The starting design is a nanobody modelled against a largely helical surface of the UPF0102 protein OO016_04365, from Flavobacteriaceae. Every structure described here, and every gain, loss or unchanged result, is computed rather than measured.

Target sequence: MGDSYLLGKRGEDAAAKFLQEIGYEIIGRNYRYMKAEIDLIARKGDTLAIVEVKTRTGTPLEKVLDAIHRRKIERLLQAADHFIVSNQLQVNARFDIIWITRDRKGFKLDHIENAFYHF

Starting nanobody sequence: QLQLVESGGGLVQPGGSLRLSCEASGFTIINKLMYWYRQAPGKQRELVAIIFSERIPDYADSVKGRFTISRDNAKNTVYLQMNSLRPEDTAIYYCAKPDDDGPLGKLYWGKGTPVTVSS

Residues are numbered sequentially along each chain, not by an antibody scheme. The binder's CDR2 loop supplies much of the interface, lying against the target helix that carries Glu74, Leu77, Gln78 and Asp81 and reaching across to target Ala93, Asn114, Phe116 and Tyr117. CDR1 meets the same helix, while the binder's framework residue Leu47 rests on target Tyr117 and its CDR3 residue Pro98 on target Arg70. Each candidate is made from the current lead, initially this design, and compared with it. All mutations are in the binder.

What does F52K do in CDR2, where Phe52 lies against target Glu74, Leu77 and Gln78?

Prediction: Binding is expected to be much weaker, and the candidate has no reliable placement on the target. Lysine might seem a partner for Glu74, but a thin, charged chain probably cannot cover Leu77 as the phenyl ring does.

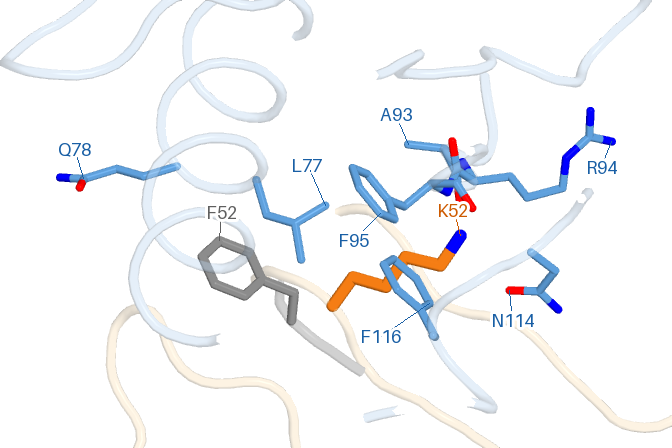
F52K is overlaid on the earlier pose near target Leu77, Gln78 and Phe116, with the old side chain gray, the new one orange and target residues blue. In every panel, a dashed line is a polar contact in that particular model; the description keeps to bonds found in a majority of the models.

Leu33 in CDR1 touches target Glu74 and Leu77, and its backbone hydrogen-bonds to Glu74. How does L33Y fare?

Prediction: It scores far below the starting design, with no dependable bound model. The longer, rigid tyrosine may crowd the helix and pull the backbone hydrogen bond apart.

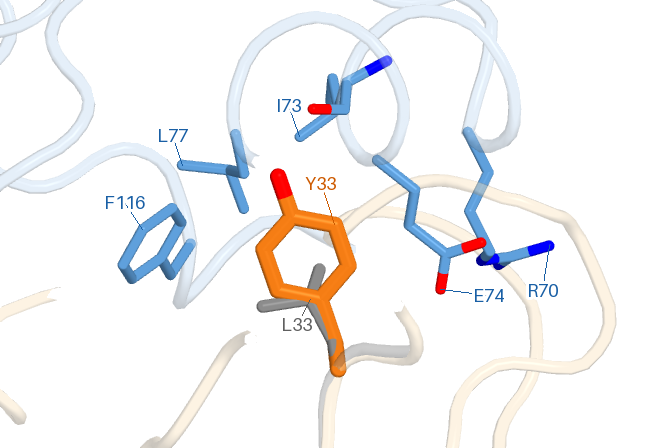
L33Y is overlaid on the earlier pose beside target Ile73, Glu74 and Leu77.

In CDR2, Ile50 contacts target Phe116 and Tyr117, while Ile56 sits among target Leu77, Asp81, Ala93 and Phe116. What follows from I50V/I56T?

Prediction: The pair is expected to hurt binding badly, and the pose becomes uncertain. Both side chains shrink and one turns polar, which could loosen the hydrophobic packing, though neither mutation can be blamed alone.

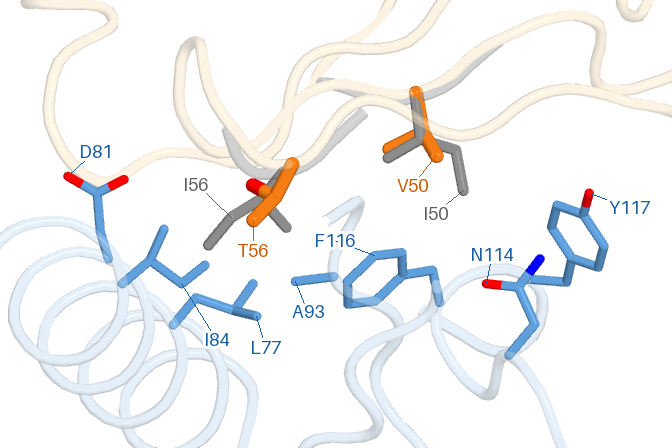
I50V/I56T is superimposed on the earlier pose with target Leu77, Phe116 and Tyr117.

Arg55 in CDR2 forms a salt bridge with target Asp81, lies along target Ile84 and Val85, and shares a backbone hydrogen bond with target Ala93. What if R55E reverses its charge?

Prediction: Predicted binding is weaker, and no clear pose emerges. Glutamate cannot pair with Asp81 and offers less chain to the hydrophobic neighbors, either of which may contribute.

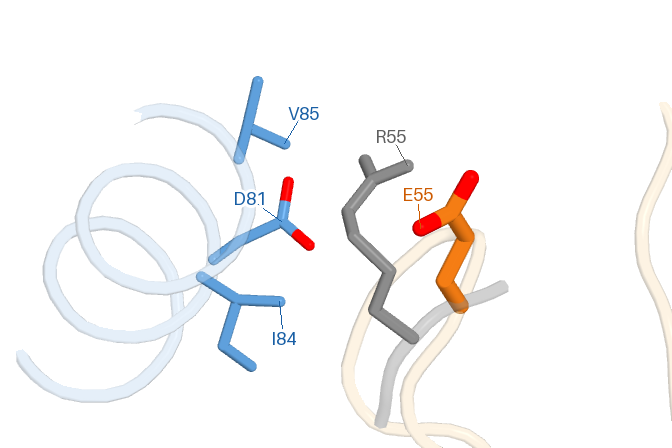
R55E is set on the earlier pose near target Asp81, Ile84 and Val85.

How does I56Y alter binding, given that the binder's Ile56 nestles among target Leu77, Asp81, Ala93 and Phe116?

Prediction: This candidate is expected to be a far weaker binder, and its contacts cannot be assigned reliably. The mostly nonpolar site seems suited to isoleucine and may lack room for a ring tipped with a hydroxyl.

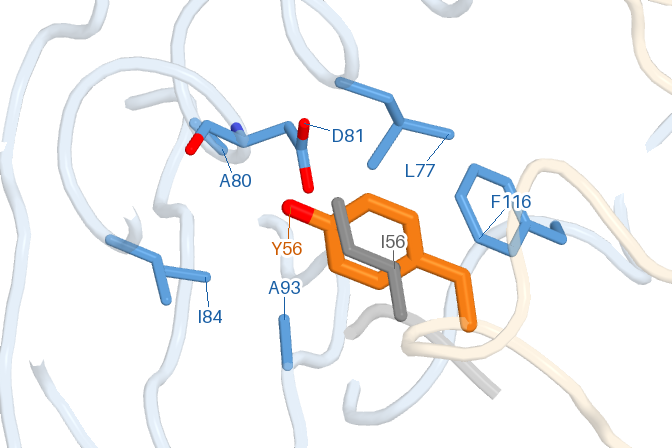
I56Y appears among target Leu77, Ala80, Asp81, Ile84, Ala93 and Phe116.

What happens when F52L puts leucine where the binder's Phe52 meets target Glu74, Leu77 and Gln78?

Prediction: The mutation is predicted to diminish binding sharply, leaving no trustworthy pose. Leucine is still hydrophobic, which suggests that the ring's size or flat face matters too.

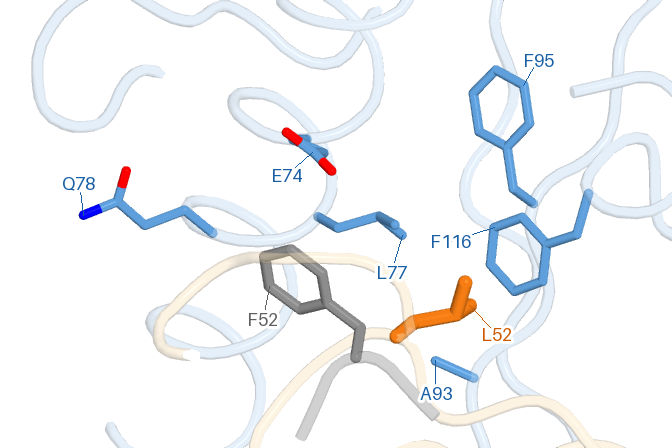
F52L is overlaid on the earlier pose with target Glu74, Leu77 and Gln78.

And F52V, which swaps that ring for valine beside the same target residues?

Prediction: It scores far below the starting design and cannot be placed with confidence. Valine is short and branches near the backbone, so it probably cannot span this stretch of helix.

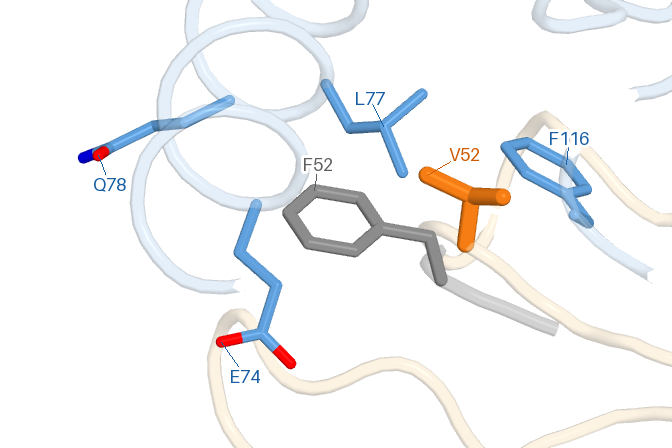
F52V is set on the earlier pose near target Glu74, Leu77, Gln78 and Phe116.

Leu107 in CDR3 has no consistent contact with the target. What comes of L107K?

Prediction: Predicted binding is stronger, and this candidate becomes the current lead. Lys107 hydrogen-bonds to the backbone of Phe119, the last residue of the target chain, so its long reach and terminal amine probably add an attachment that leucine cannot make. Elsewhere, the backbone of binder Pro103 gains a hydrogen bond to target Arg70, binder Asp100 comes near the similarly charged target Glu74, and binder Ile50 loses contact with target Tyr117.

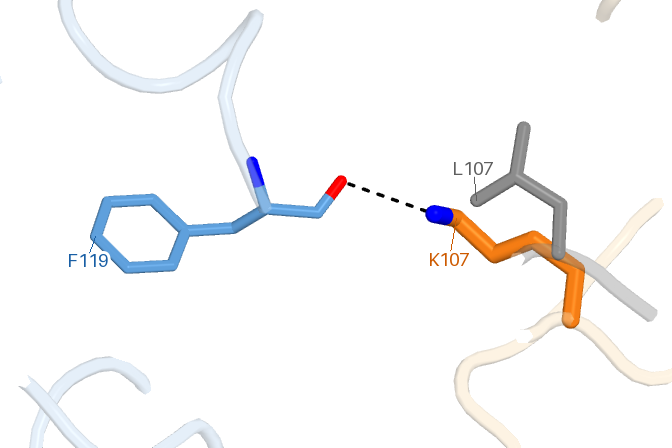
L107K is shown with target Phe119.

Ser53 in CDR2 hydrogen-bonds to target Asp81. What is the effect of S53H?

Prediction: It is expected to hurt greatly relative to the current lead, and the bound arrangement is unresolved. Histidine can form hydrogen bonds, but its ring may not fit where serine's small hydroxyl meets Asp81.

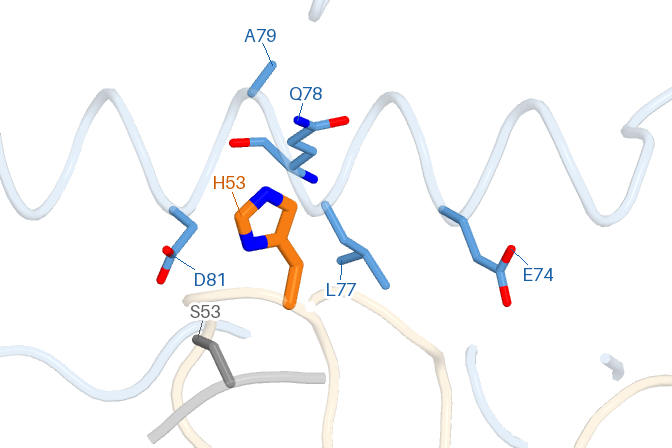
S53H is superimposed on the earlier pose beside target Leu77, Gln78 and Asp81.

What if N31G removes the side chain of Asn31, a CDR1 residue resting on target Gln78?

Prediction: The candidate scores about level with the current lead and is not carried forward. Gly31 only grazes target Glu74, and binder Asp100 is no longer close to that acid. The contact with Gln78 appears to contribute little, or its loss may be offset by reduced repulsion.

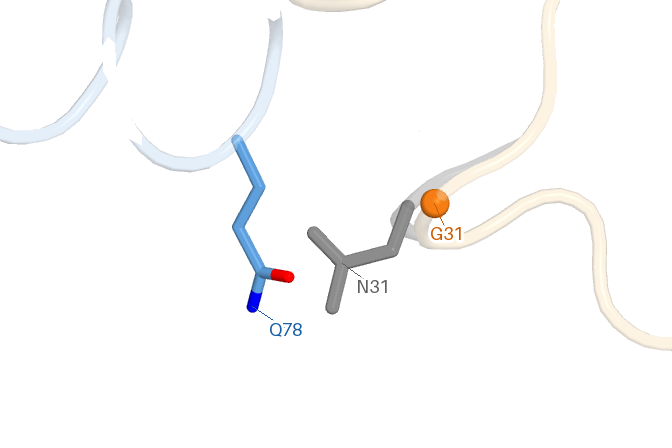
N31G is shown with target Gln78.

How does R55Y fare, placing tyrosine where the binder's Arg55 pairs with target Asp81 and leans on target Ile84 and Val85?

Prediction: Modelled binding is much weaker, without a convincing pose. Tyrosine offers a packing surface but no positive charge, which points to a need for arginine's salt bridge or its flexible reach.

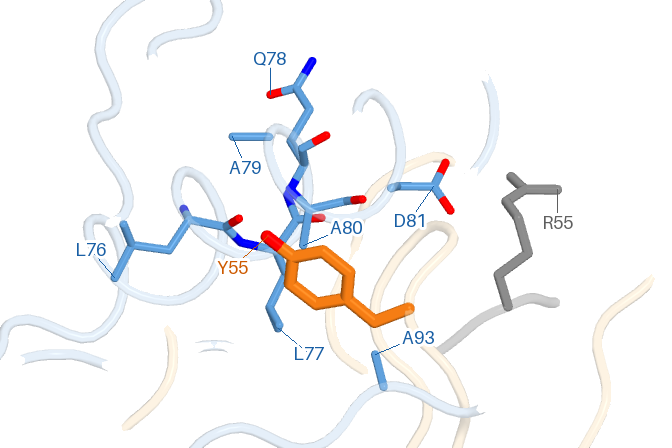
R55Y is overlaid on the earlier pose near target Leu77, Ala80, Asp81 and Ala93.

Tyr35 in CDR1 brushes target Phe119, and Asp100 in CDR3 sits near the negative charge of target Glu74. What does Y35F/D100W do?

Prediction: It scores far below the current lead, and its placement is uncertain. Any relief of repulsion may be outweighed by the missing tyrosine hydroxyl or by tryptophan's bulk in the loop, but the two effects cannot be separated.

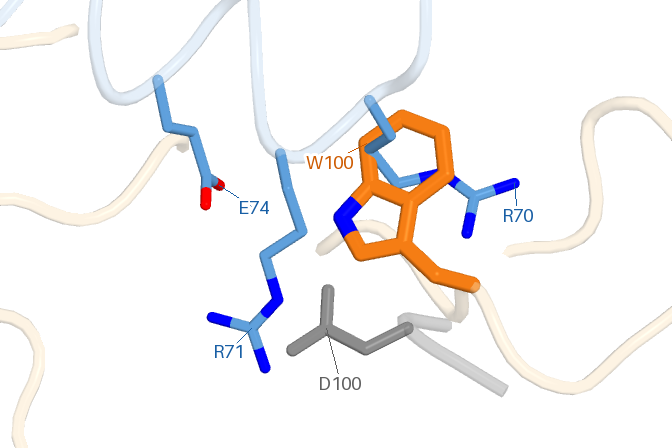
D100W is set on the earlier pose with target Arg70, Arg71 and Glu74.

What about N31T/P103Y, given that binder Asn31 touches target Gln78 and the backbone of Pro103 in CDR3 hydrogen-bonds to target Arg70?

Prediction: Together they are predicted to diminish binding severely, with no reliable complex to inspect. Losing proline's constraint could reshape CDR3, and a branched threonine could disturb CDR1. The neutral result for glycine at position 31 does not show that threonine is harmless.

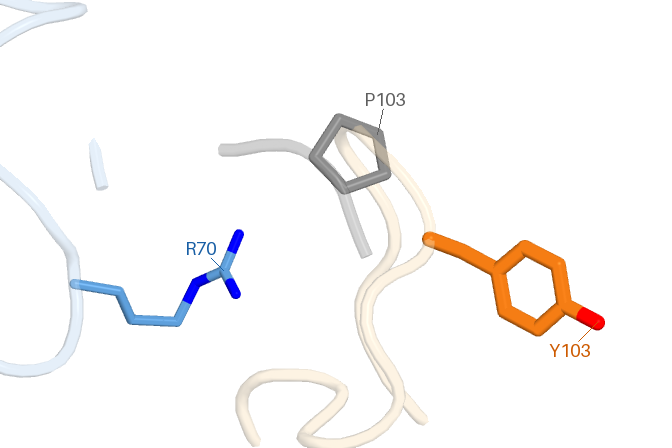
P103Y is superimposed on the earlier pose beside target Arg70.

Gly105 in CDR3 makes only glancing contact with target Arg70 and Phe119. What happens with G105R?

Prediction: The mutation is predicted to boost binding and joins L107K in the current lead. Arg105 lies against target Asp66 and forms a salt bridge with it, a likely source of the gain since glycine has no side chain to reach this acidic surface. Target Arg70 now touches binder Leu104 and hydrogen-bonds to the binder's backbone at Asp100 instead of Pro103. Asp100 also moves clear of target Glu74.

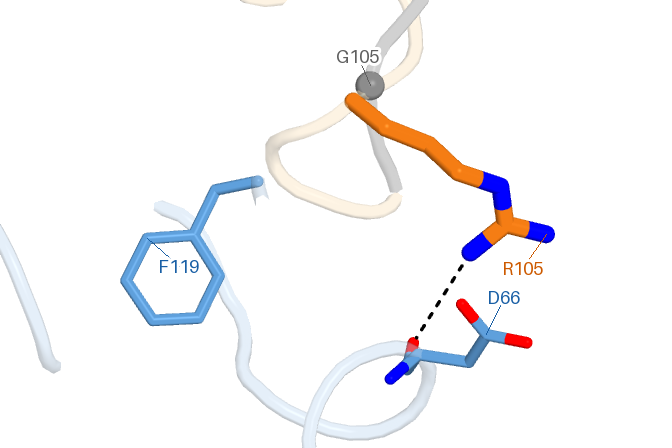
G105R appears with target Asp66 and Phe119.

What does R55N do in place of the CDR2 arginine that bridges to target Asp81 and covers target Ile84 and Val85?

Prediction: The candidate is expected to be a much weaker binder and has no well-defined pose. Like glutamate and tyrosine, asparagine lacks the long chain with a positive tip that this site seems to prefer.

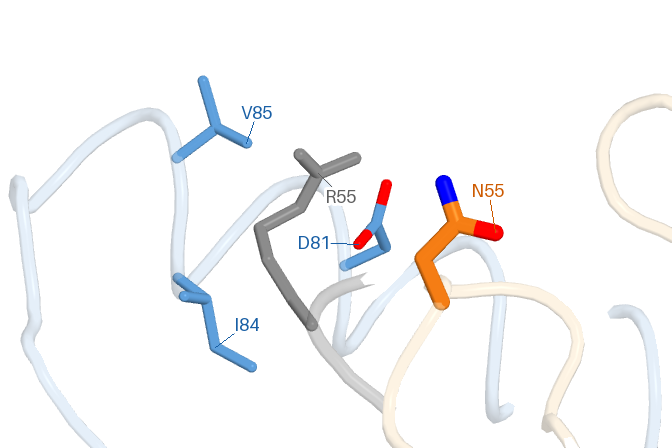
R55N is overlaid on the earlier pose near target Asp81, Ile84 and Val85.

Lys32 in CDR1 is just within reach of target Arg70 and Glu74. How does K32R compare?

Prediction: Predicted binding is essentially unchanged, so the current lead keeps its lysine. Arg32 forms a salt bridge with Glu74 but also approaches the positive Arg70, and the attraction and repulsion may cancel.

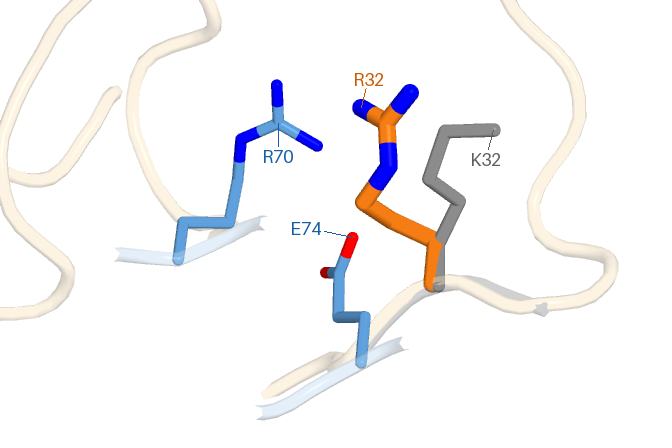
K32R is shown with target Arg70 and Glu74.

In CDR2, Pro57 lightly touches target Ala93, and Asp58 hydrogen-bonds to target Asn114. What results from P57I/D58F?

Prediction: The pair scores far above the current lead, and both mutations are carried forward. Phe58 lies against target Asn114 and Tyr117, while Ile57 still only skims Ala93. Binder Arg105 gains a hydrogen bond to the backbone of target His118, and binder Asp100 loses its backbone bond to target Arg70. Aromatic packing beside Tyr117 is a plausible explanation, but replacing proline may also let the backbone adjust, so the credit belongs to the pair.

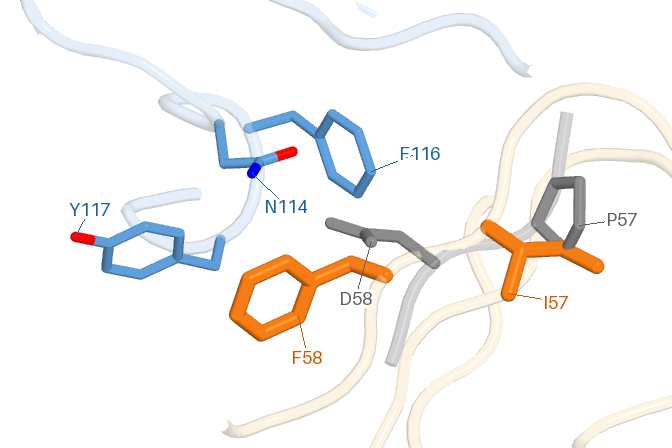
P57I/D58F appears with target Asn114, Phe116 and Tyr117.

What if F52H substitutes histidine for the CDR2 phenylalanine that spans target Glu74, Leu77 and Gln78?

Prediction: Computed binding is far weaker, and the current lead stands. His52 keeps the contact with Leu77 but loses those with Glu74 and Gln78, while binder Asp99 gains a backbone hydrogen bond to target Arg70. Taken with lysine, leucine and valine, this smaller, polar ring suggests that the position needs breadth and hydrophobicity together.

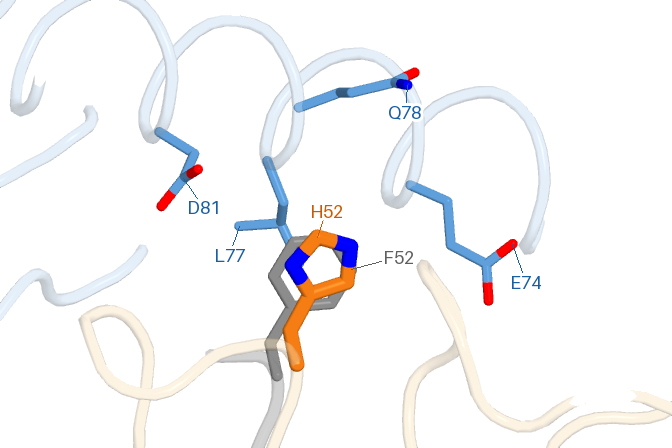
F52H is shown with target Glu74, Leu77, Gln78 and Asp81.

The best design overall carries P57I/D58F/G105R/L107K, and its predicted binding is far stronger than that of the starting design.

Final nanobody sequence: QLQLVESGGGLVQPGGSLRLSCEASGFTIINKLMYWYRQAPGKQRELVAIIFSERIIFYADSVKGRFTISRDNAKNTVYLQMNSLRPEDTAIYYCAKPDDDGPLRKKYWGKGTPVTVSS

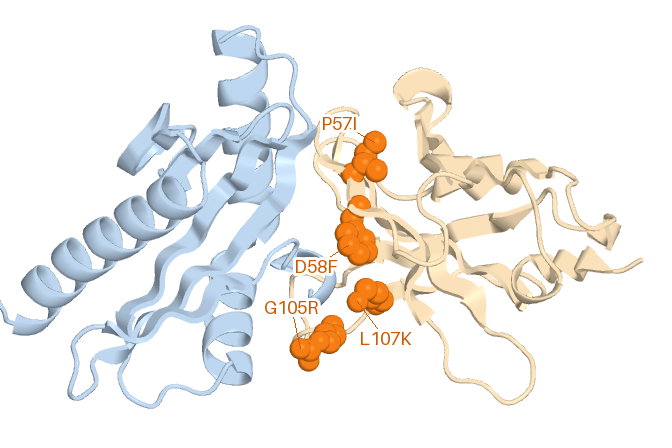
The whole final complex shows the target in pale blue and the binder in pale orange, with side chains that differ from the start as orange spheres.

What does this target want from a binder?

The predictions favor a closely fitted core, with binder Leu33, Phe52 and Ile56 gathered around target Leu77, and binder Leu33, Ile50 and Ile56 against target Phe116. Position 52 does best with a broad nonpolar ring, and positions 33 and 56 with aliphatic side chains. Beside them, target Asp81 is served by the binder's small Ser53 and long, positive Arg55.

Around that core, the predictions favor binder Phe58 against target Asn114 and Tyr117, accompanied by Ile57, and long basic side chains in CDR3. In the confidently modelled final complex, binder Lys107 and Tyr35 hydrogen-bond to the backbone of target Phe119. Binder Arg105 bonds to the backbone of target His118 and pairs with target Glu62 rather than Asp66, which suggests an acidic patch with more than one possible partner.

The predictions argue against smaller or more polar residues at binder position 52, bulky rings at 33, 53 or 56, and giving up Arg55. They also disfavor the pairs I50V/I56T, Y35F/D100W and N31T/P103Y. They favor keeping the core intact and adding contacts at its edge, toward the target's acidic patch and the end of its chain.